Reading a nanobody interface through its substitutions

The starting design is a 118-residue nanobody modelled against a DUF4279 domain-containing protein from Pseudomonadota. Every structure and effect described here comes from computation, and none from experiment.

Target: MGALERSVATLRVSGEDLRPEEITALLGASPTYSHTKGDLRVSASGNERRLKFGIWNLSATVTEPEDLNAQVDELLAQLTSDLAVWRELSERYSIDLFCGWFMANSNDGVSIAPGILLALGARGIELDLDIYSPTDD

Starting nanobody: QVQLVESGGGLVRPGGSLRLSCAASGSTISSYPMGWYRQAPGKQRELVARITKNGLTYYADSVKGRFTISRDNAKNAVYLQMNSLKPEDTAVYYCNADKSGIDAETYWGQGTQVTVSS

Predicted complex (target, then binder):
């Protein structure tokens, strides 16, 4: 069983009434991307729409080959360790770690350390996996 | 190490005001997110307000508009101005200095009692 070719990891906080500056104040780090409900988005075809939810995203450095444990360490090293803050967030917002996993072979794997699993669980962070099969020629 | 000592608590009538102070020693707090928490008898400790090293603030819904957190890094201190106090604000108030990280320790003061009673 081989290692995944590439791993993308993004901590996402979302909610209808989410205000990104409040999330930054709670978590202690600036997001890599954010928007607020009502922000205008224009598609490539020129269509306009107002966004219906607020988003606060913090992305880890992409790894090749995968190193999800390092990505979670990178993210959480920037953020509060106070679990009462994480409980406040999880009661008001959806929190997940979006994992984009890119396979190199038909049978690749990822190991997640017990301490990483505990840290995510204690913070109410759901794993959301989006796994891509090899894009071979 | 950081040591935190709260002061400024006391008895106040509903509608009154108090200003809590948190004096830090041992290390500067300029790089720490700081917070105020409170715990009423029989209840879990709850976050009241938080301020980042760069001055961004967060307030619990129950105190938004009535309480103001501030910091004075030159005096190594954090403050909580509490206006329009209600009986529901009665609690022990704790100052907190937060370190980032998975296993980082946070620092707590001993607490100061605030009682809002007619």
């Amino acid at each position: 069983m081989g290692a995944l070719e590439r791993s993308v990891a993004t901590l996402r906080v979302s909610g209808e009434d989410l205000r990104p500056e409040e999330i930054t104040a709670l978590l202690g780090a600036s997001p890599t991307y954010s928007h607020t409900k009502g922000d205008l988005r224009v598609s490539a075809s020129g269509n306009e729409r107002r966004l219906k939810f607020g988003i606060w995203n913090l992305s880890a450095t992409v790894t090749e080959p995968e190193d999800l444990n390092a990505q979670v360490d990178e993210l959480l090293a920037q953020l509060t360790s106070d679990l009462a803050v994480w409980r406040e967030l999880s009661e008001r917002y959806s929190i997940d770690l979006f994992c984009g996993w890119f396979m190199a072979n038909s049978n690749d794997g990822v190991s997640i350390a017990p301490g990483i699993l505990l840290a995510l669980g204690a913070r109410g962070i759901e794993l959301d996996l989006d796994i891509y099969s090899p894009t071979d020629d | 190490q950081v040591q935190l000592v709260e002061s400024g608590g006391g008895l106040v009538r509903p509608g009154g005001s108090l200003r809590l102070s948190c004096a830090a020693s041992g290390s500067t707090i300029s790089s720490y997110p700081m917070g105020w928490y409170r715990q009423a008898p029989g209840k879990q400790r709850e976050l009241v307000a938080r301020i980042t090293k760069n001055g961004l603030t967060y307030y619990a819904d129950s105190v938004k508009g009535r309480f103001t957190i501030s910091r004075d890094n030159a005096k190594n201190a954090v403050y909580l101005q509490m206006n329009s106090l209600k009986p529901e604000d009665t609690a022990v108030y704790y100052c907190n200095a937060d370190k980032s990280g998975i296993d980082a320790e946070t620092y707590w003061g001993q607490g100061t009692q605030v009682t809002v009673s007619s």

Numbering runs sequentially along each chain and follows no antibody scheme. The nanobody's CDR2 lies against the target's helix around Ala25 and Leu26, while its CDR3 follows the target from Leu76 to Ser81 and reaches Arg123. From the framework, Tyr37 hydrogen-bonds to target Asp82, and Lys64 forms a salt bridge with target Glu22. Each mutant is compared with the template, the best design so far.

What does Gly101→Pro do in CDR3? The glycine makes backbone-to-backbone hydrogen bonds with target Leu76 and Leu79.

Prediction: Affinity decreases, and the mutant finds no reliable binding pose. Proline lacks an amide hydrogen and restricts the backbone, which probably disrupts this pairing.

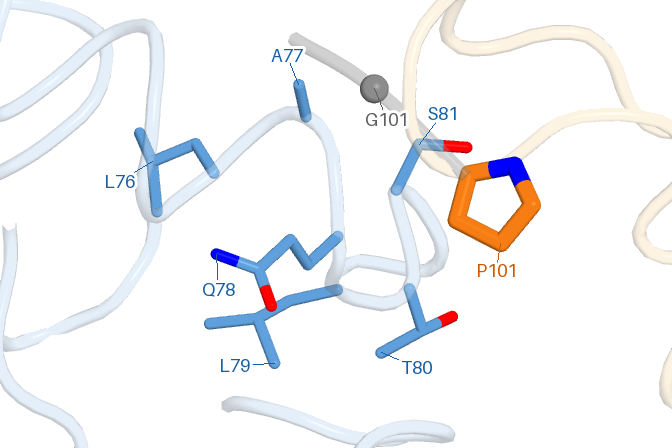
Gly101→Pro on the template's pose beside target Leu76 to Ser81, with the old side chain gray, the new one orange and target residues blue. Each close-up shows one of several predicted models, with close polar atoms joined by dashes; only those that persist from model to model count as bonds in the text.

How does the design respond to Leu56→Tyr with Thr106→Leu? In CDR2, Leu56 rests on target Thr24 and Ala25, while Thr106 in CDR3 only grazes target Ser81.

Prediction: The computed affinity increases greatly, and this mutant becomes the template. Tyr56 keeps the leucine's contacts and extends to target Glu21, and Leu106 settles against target Asp82. Nearby, the nanobody's Asp98 and Glu105 gain hydrogen bonds to target Ser81 and Ala104 meets target Leu83, although a few other contacts lapse. Broader packing is a plausible cause, but the credit cannot be divided between the substitutions.

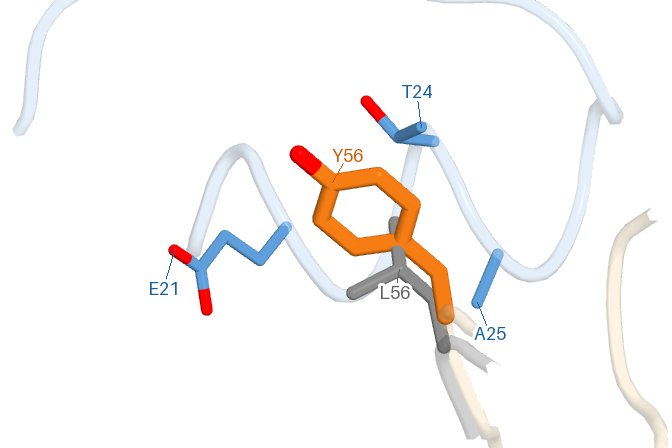
Leu56→Tyr beside target Glu21, Thr24 and Ala25.

What follows from Arg50→Asp with Asp103→Gly? Arg50 in CDR2 hydrogen-bonds to the backbone of target Ala25 and Leu26 and lies against Leu26. Asp103 has no lasting contact with the target.

Prediction: The pair is computed to be highly unfavorable, with no dependable pose. Arginine can donate hydrogen bonds to backbone carbonyls, which aspartate would tend to repel. The glycine may also loosen CDR3, so either change could contribute.

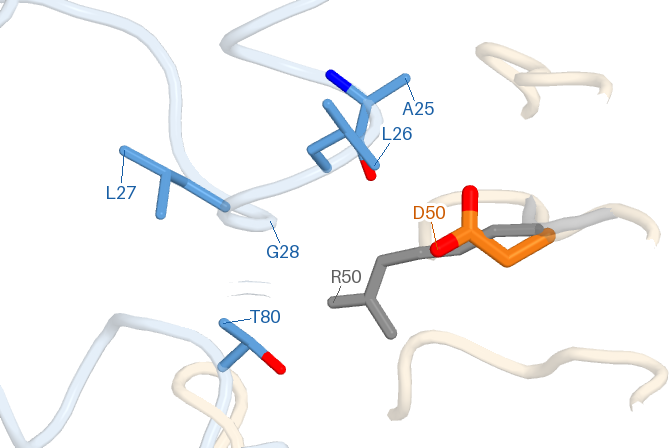
Arg50→Asp on the template's pose, near target Ala25 to Gly28 and Thr80.

What happens with Ala104→Val, where the alanine's methyl group touches target Leu83?

Prediction: The modelled affinity decreases. Val104 makes a backbone hydrogen bond to target Ser81 but does not pack on Leu83, and the neighboring Glu105 loses its own bond to Ser81. The loop seems to shift, and new contacts from the nanobody's Ser100 and Ile102 apparently do not compensate.

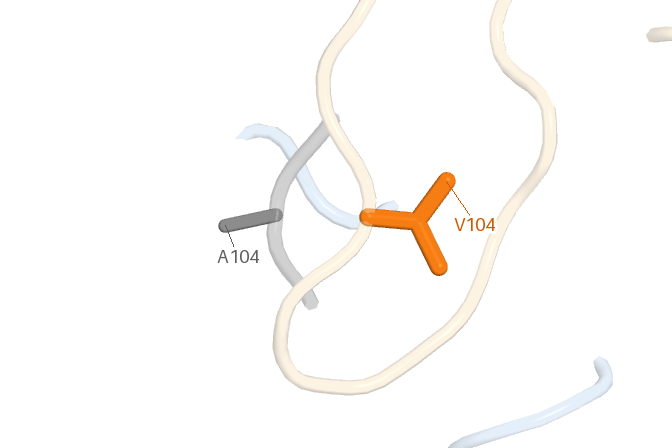
Ala104→Val with the template laid onto the mutant's pose and no target residue close enough to be drawn.

Where do Ser100→Phe and Leu106→His lead? Ser100 brushes the target from Leu76 to Ser81, and Leu106 sits against target Asp82.

Prediction: Affinity drops sharply. Yet Phe100 packs on target Gly28, Gln78, Leu79 and Thr80, and His106 hydrogen-bonds to target Ser81 and the backbone of Asp82. Meanwhile the nanobody's Asp98 loses its bonds to Ser81. The new contacts may come at the expense of better ones, though neither substitution can be singled out.

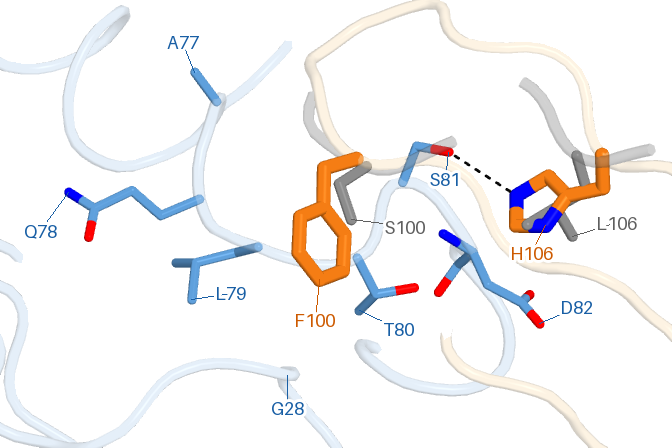
Ser100→Phe and Leu106→His among target Gly28 and Ala77 to Asp82.

What about Leu106→Tyr alone, again replacing the leucine that packs on target Asp82?

Prediction: This is computed to be very unfavorable, and no trustworthy pose emerges. A long, rigid aromatic side chain may not fit the space that leucine occupies beside the target loop.

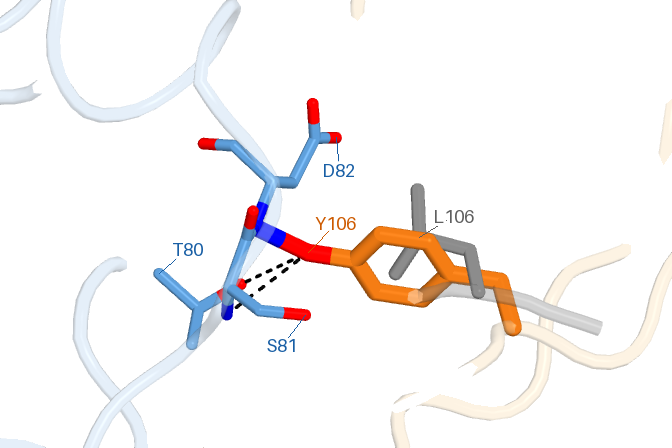
Leu106→Tyr beside target Thr80, Ser81 and Asp82.

How does Tyr56→Leu fare alongside Asp98→Pro? Tyr56 covers target Glu21, Thr24 and Ala25. Asp98 in CDR3 packs on target Thr80 and hydrogen-bonds to both Thr80 and Ser81.

Prediction: The expected affinity decreases steeply, and the complex cannot be modelled with confidence. The starting design holds a pose with Leu56, so suspicion falls on proline, whose side chain cannot make aspartate's hydrogen bonds. That remains an inference, since both positions change.

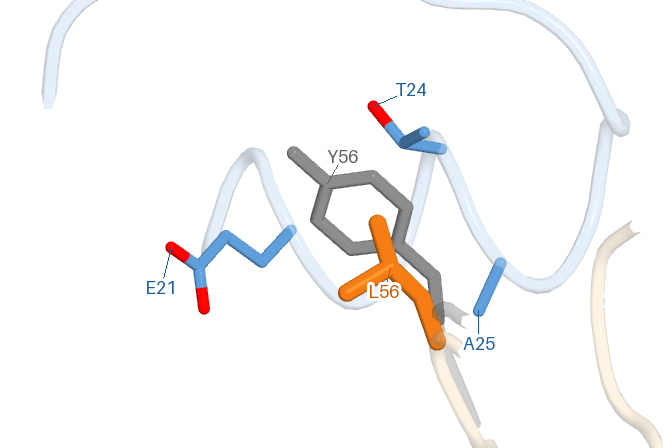
Tyr56→Leu on the template's pose, near target Glu21, Thr24 and Ala25.

What is the effect of Arg50→Asn, which puts a neutral amide where arginine bonds to the backbone of target Ala25 and Leu26?

Prediction: It is computed to be strongly unfavorable, leaving no convincing pose. Asparagine can donate hydrogen bonds, but it is uncharged and probably too short to reach these carbonyls. Losing arginine is thus costly even without adding a negative charge.

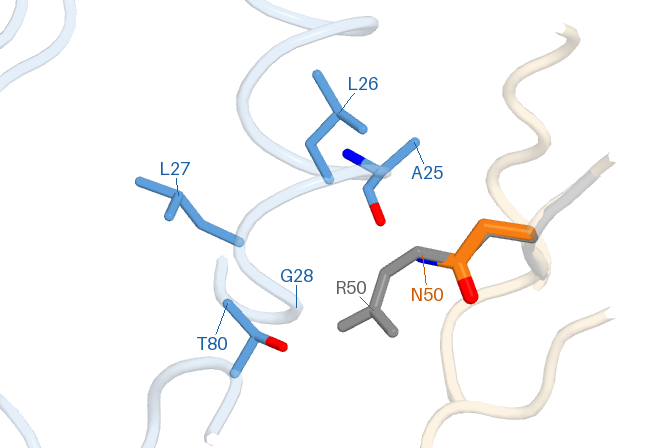
Arg50→Asn on the template's pose, near target Ala25 to Gly28 and Thr80.

And Arg50→Ser, with a small hydroxyl replacing the side chain that reaches target Ala25 and Leu26?

Prediction: Affinity again falls a long way, and the pose is uncertain. Aspartate, asparagine and serine all lack arginine's length and positive charge. Either may matter, especially as backbone carbonyls near the end of a helix tend to welcome a cation.

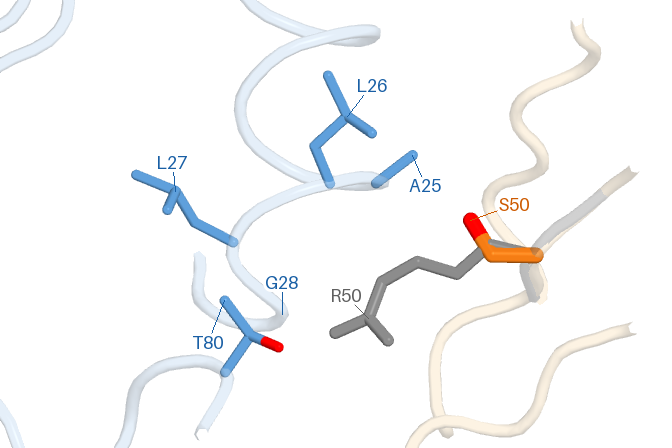
Arg50→Ser on the template's pose, near target Ala25 to Gly28 and Thr80.

What comes of Leu106→Asp, at the position that rests on target Asp82?

Prediction: The substitution is computed to be severely unfavorable, with no well-defined pose. It removes a nonpolar surface and would bring two carboxylates together, so lost packing and charge repulsion are both likely contributors.

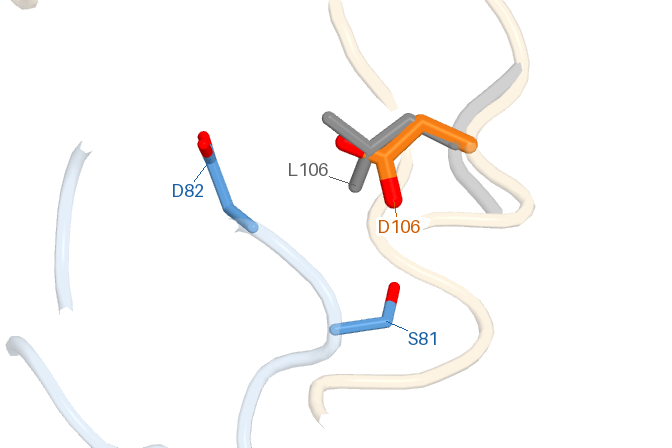
Leu106→Asp on the template's pose, beside target Ser81 and Asp82.

How do Glu105→Thr and Leu106→Ile work out together? The backbone of Glu105 hydrogen-bonds to target Ser81, and Leu106 contacts target Asp82.

Prediction: The computed affinity decreases. Ile106 still packs on Asp82, but Thr105 makes no stable contact. The nanobody's Ala104 also leaves target Leu83, and Gly101 loses a backbone bond that it makes to target Arg123 in the template. Isoleucine branches closer to the backbone than leucine and may displace the loop, although its effect is not isolated.

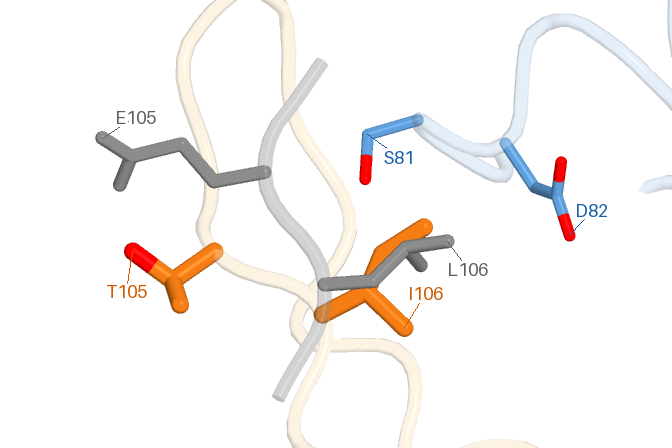
Glu105→Thr and Leu106→Ile beside target Ser81 and Asp82.

What if Glu105→Thr is paired with Ala104→Ile? Here the old residues provide the backbone bond to target Ser81 and the contact with target Leu83, respectively.

Prediction: Affinity increases, and both substitutions enter the template. Thr105 keeps the bond to Ser81, and Ile104 packs on Leu83. Isoleucine may cover that leucine better than alanine does, with a reach that valine lacks. However, the valine was tried without Thr105, and the contacts do not reveal which change brings the gain.

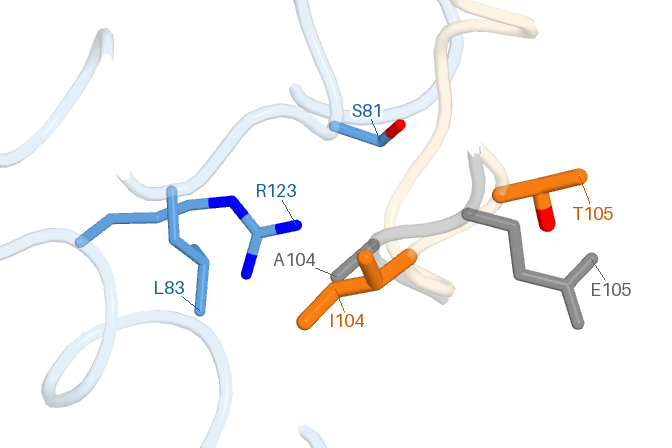
Ala104→Ile and Glu105→Thr near target Ser81, Leu83 and Arg123.

What does Pro33→Ile do in CDR1, where the proline has no persistent contact with the target?

Prediction: This is computed to be favorable, and Ile33 joins the template. It packs against target Gly28 and Thr80. Glycine leaves its backbone exposed and threonine offers a methyl group, so a nonpolar side chain plausibly fills a gap between them.

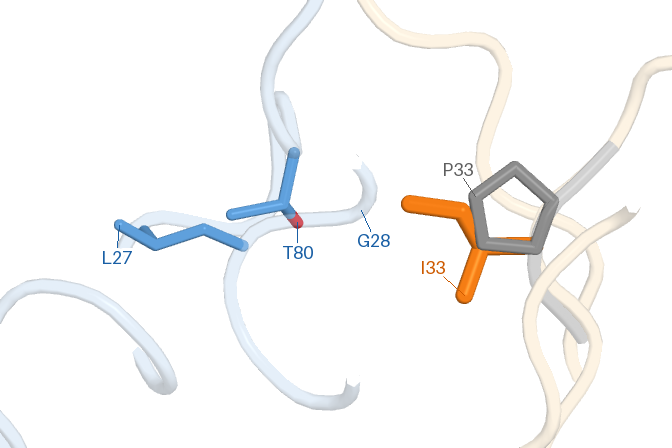
Pro33→Ile near target Leu27, Gly28 and Thr80.

How do the conservative substitutions Thr57→Ser and Asp98→Glu play out? Thr57 in CDR2 just skims target Ala25, while Asp98 hydrogen-bonds to target Thr80 and to the side chain and backbone of Ser81.

Prediction: The modelled affinity decreases. Ser57 remains peripheral. Glu98 keeps the bonds to Thr80 and the Ser81 backbone, but loses the one to the serine's side chain and brings its charge close to target Asp82. The nanobody's Ile33 also loses its packing. Glutamate's extra length is the likelier cause, though it is not tested alone.

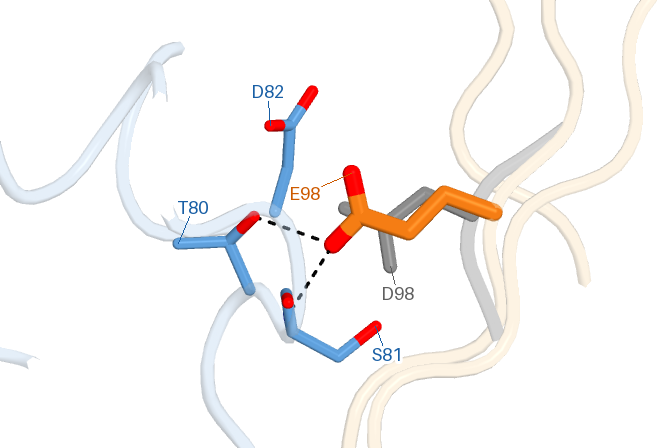
Asp98→Glu beside target Thr80, Ser81 and Asp82.

What results from Tyr58→Ala with Gly101→Tyr? Tyr58 in CDR2 lies on target Glu22 and Leu26 and hydrogen-bonds to target Glu88. Gly101 bonds through its backbone to target Leu76, Leu79 and Arg123.

Prediction: The combination is computed to be deeply unfavorable, and no credible pose is found. Alanine can replace neither the ring nor its hydroxyl, and a tyrosine at 101 probably crowds a close backbone approach. Either could account for the loss.

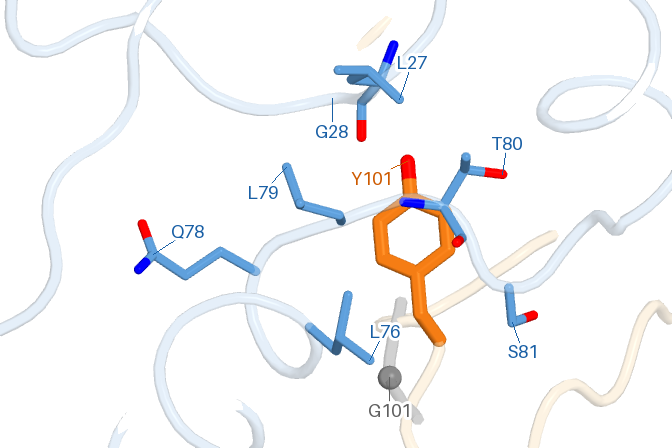
Gly101→Tyr on the template's pose, among target Leu27, Gly28, Leu76 and Gln78 to Ser81.

What happens when Thr52→Ala accompanies Gly101→Glu? Thr52 in CDR2 packs on target Ala25, and Gly101 has its backbone bonds to target Leu76, Leu79 and Arg123.

Prediction: The expected affinity decreases substantially. Ala52 makes only glancing contact with target Thr24 and Ala25, and Glu101 retains just the bond to Leu79. The nanobody's Tyr56 slips off Ala25, though Asn54 gains a bond to target Ser30. Both substitutions may contribute, but every replacement of Gly101 is consistent with there being little room for a side chain.

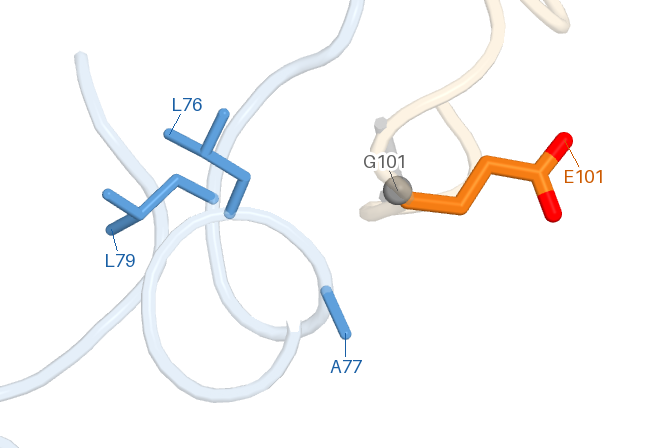
Gly101→Glu beside target Leu76, Ala77 and Leu79.

The best design overall carries Pro33→Ile, Leu56→Tyr, Ala104→Ile, Glu105→Thr and Thr106→Leu. Its predicted affinity is far higher than that of the starting design, and its interface is modelled with confidence.

Final nanobody: QVQLVESGGGLVRPGGSLRLSCAASGSTISSYIMGWYRQAPGKQRELVARITKNGYTYYADSVKGRFTISRDNAKNAVYLQMNSLKPEDTAVYYCNADKSGIDITLYWGQGTQVTVSS

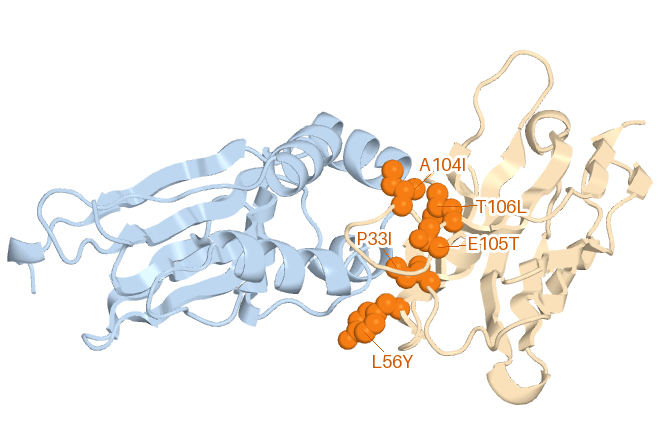
The final complex, with the target pale blue, the nanobody pale orange and the side chains that differ from the start as orange spheres.

So what does this target want from a binder? At the target helix around Ala25, the predictions favor the long, positive Arg50 bonding to the backbone, with Thr52, Tyr56 and Tyr58 packing alongside and Lys64 pairing with target Glu22. Along the target stretch from Leu76 to Leu83, they favor Gly101 for close backbone pairing and the short Asp98 for hydrogen bonds to Thr80 and Ser81. Around these polar contacts they favor aliphatic side chains: Ile33 on target Gly28 and Thr80, Ile104 on target Leu83 in company with Thr105, and Leu106 on target Asp82.

The predictions argue against short residues at binder position 50, proline at 101, valine at 104, and tyrosine or aspartate at 106. Less certainly, because the evidence comes from paired substitutions, they also disfavor other side chains at 101, bulk at 100, histidine or isoleucine at 106, and proline or glutamate at 98. Added packing appears most useful where it leaves the existing hydrogen bonds to the target's backbone and loop in place.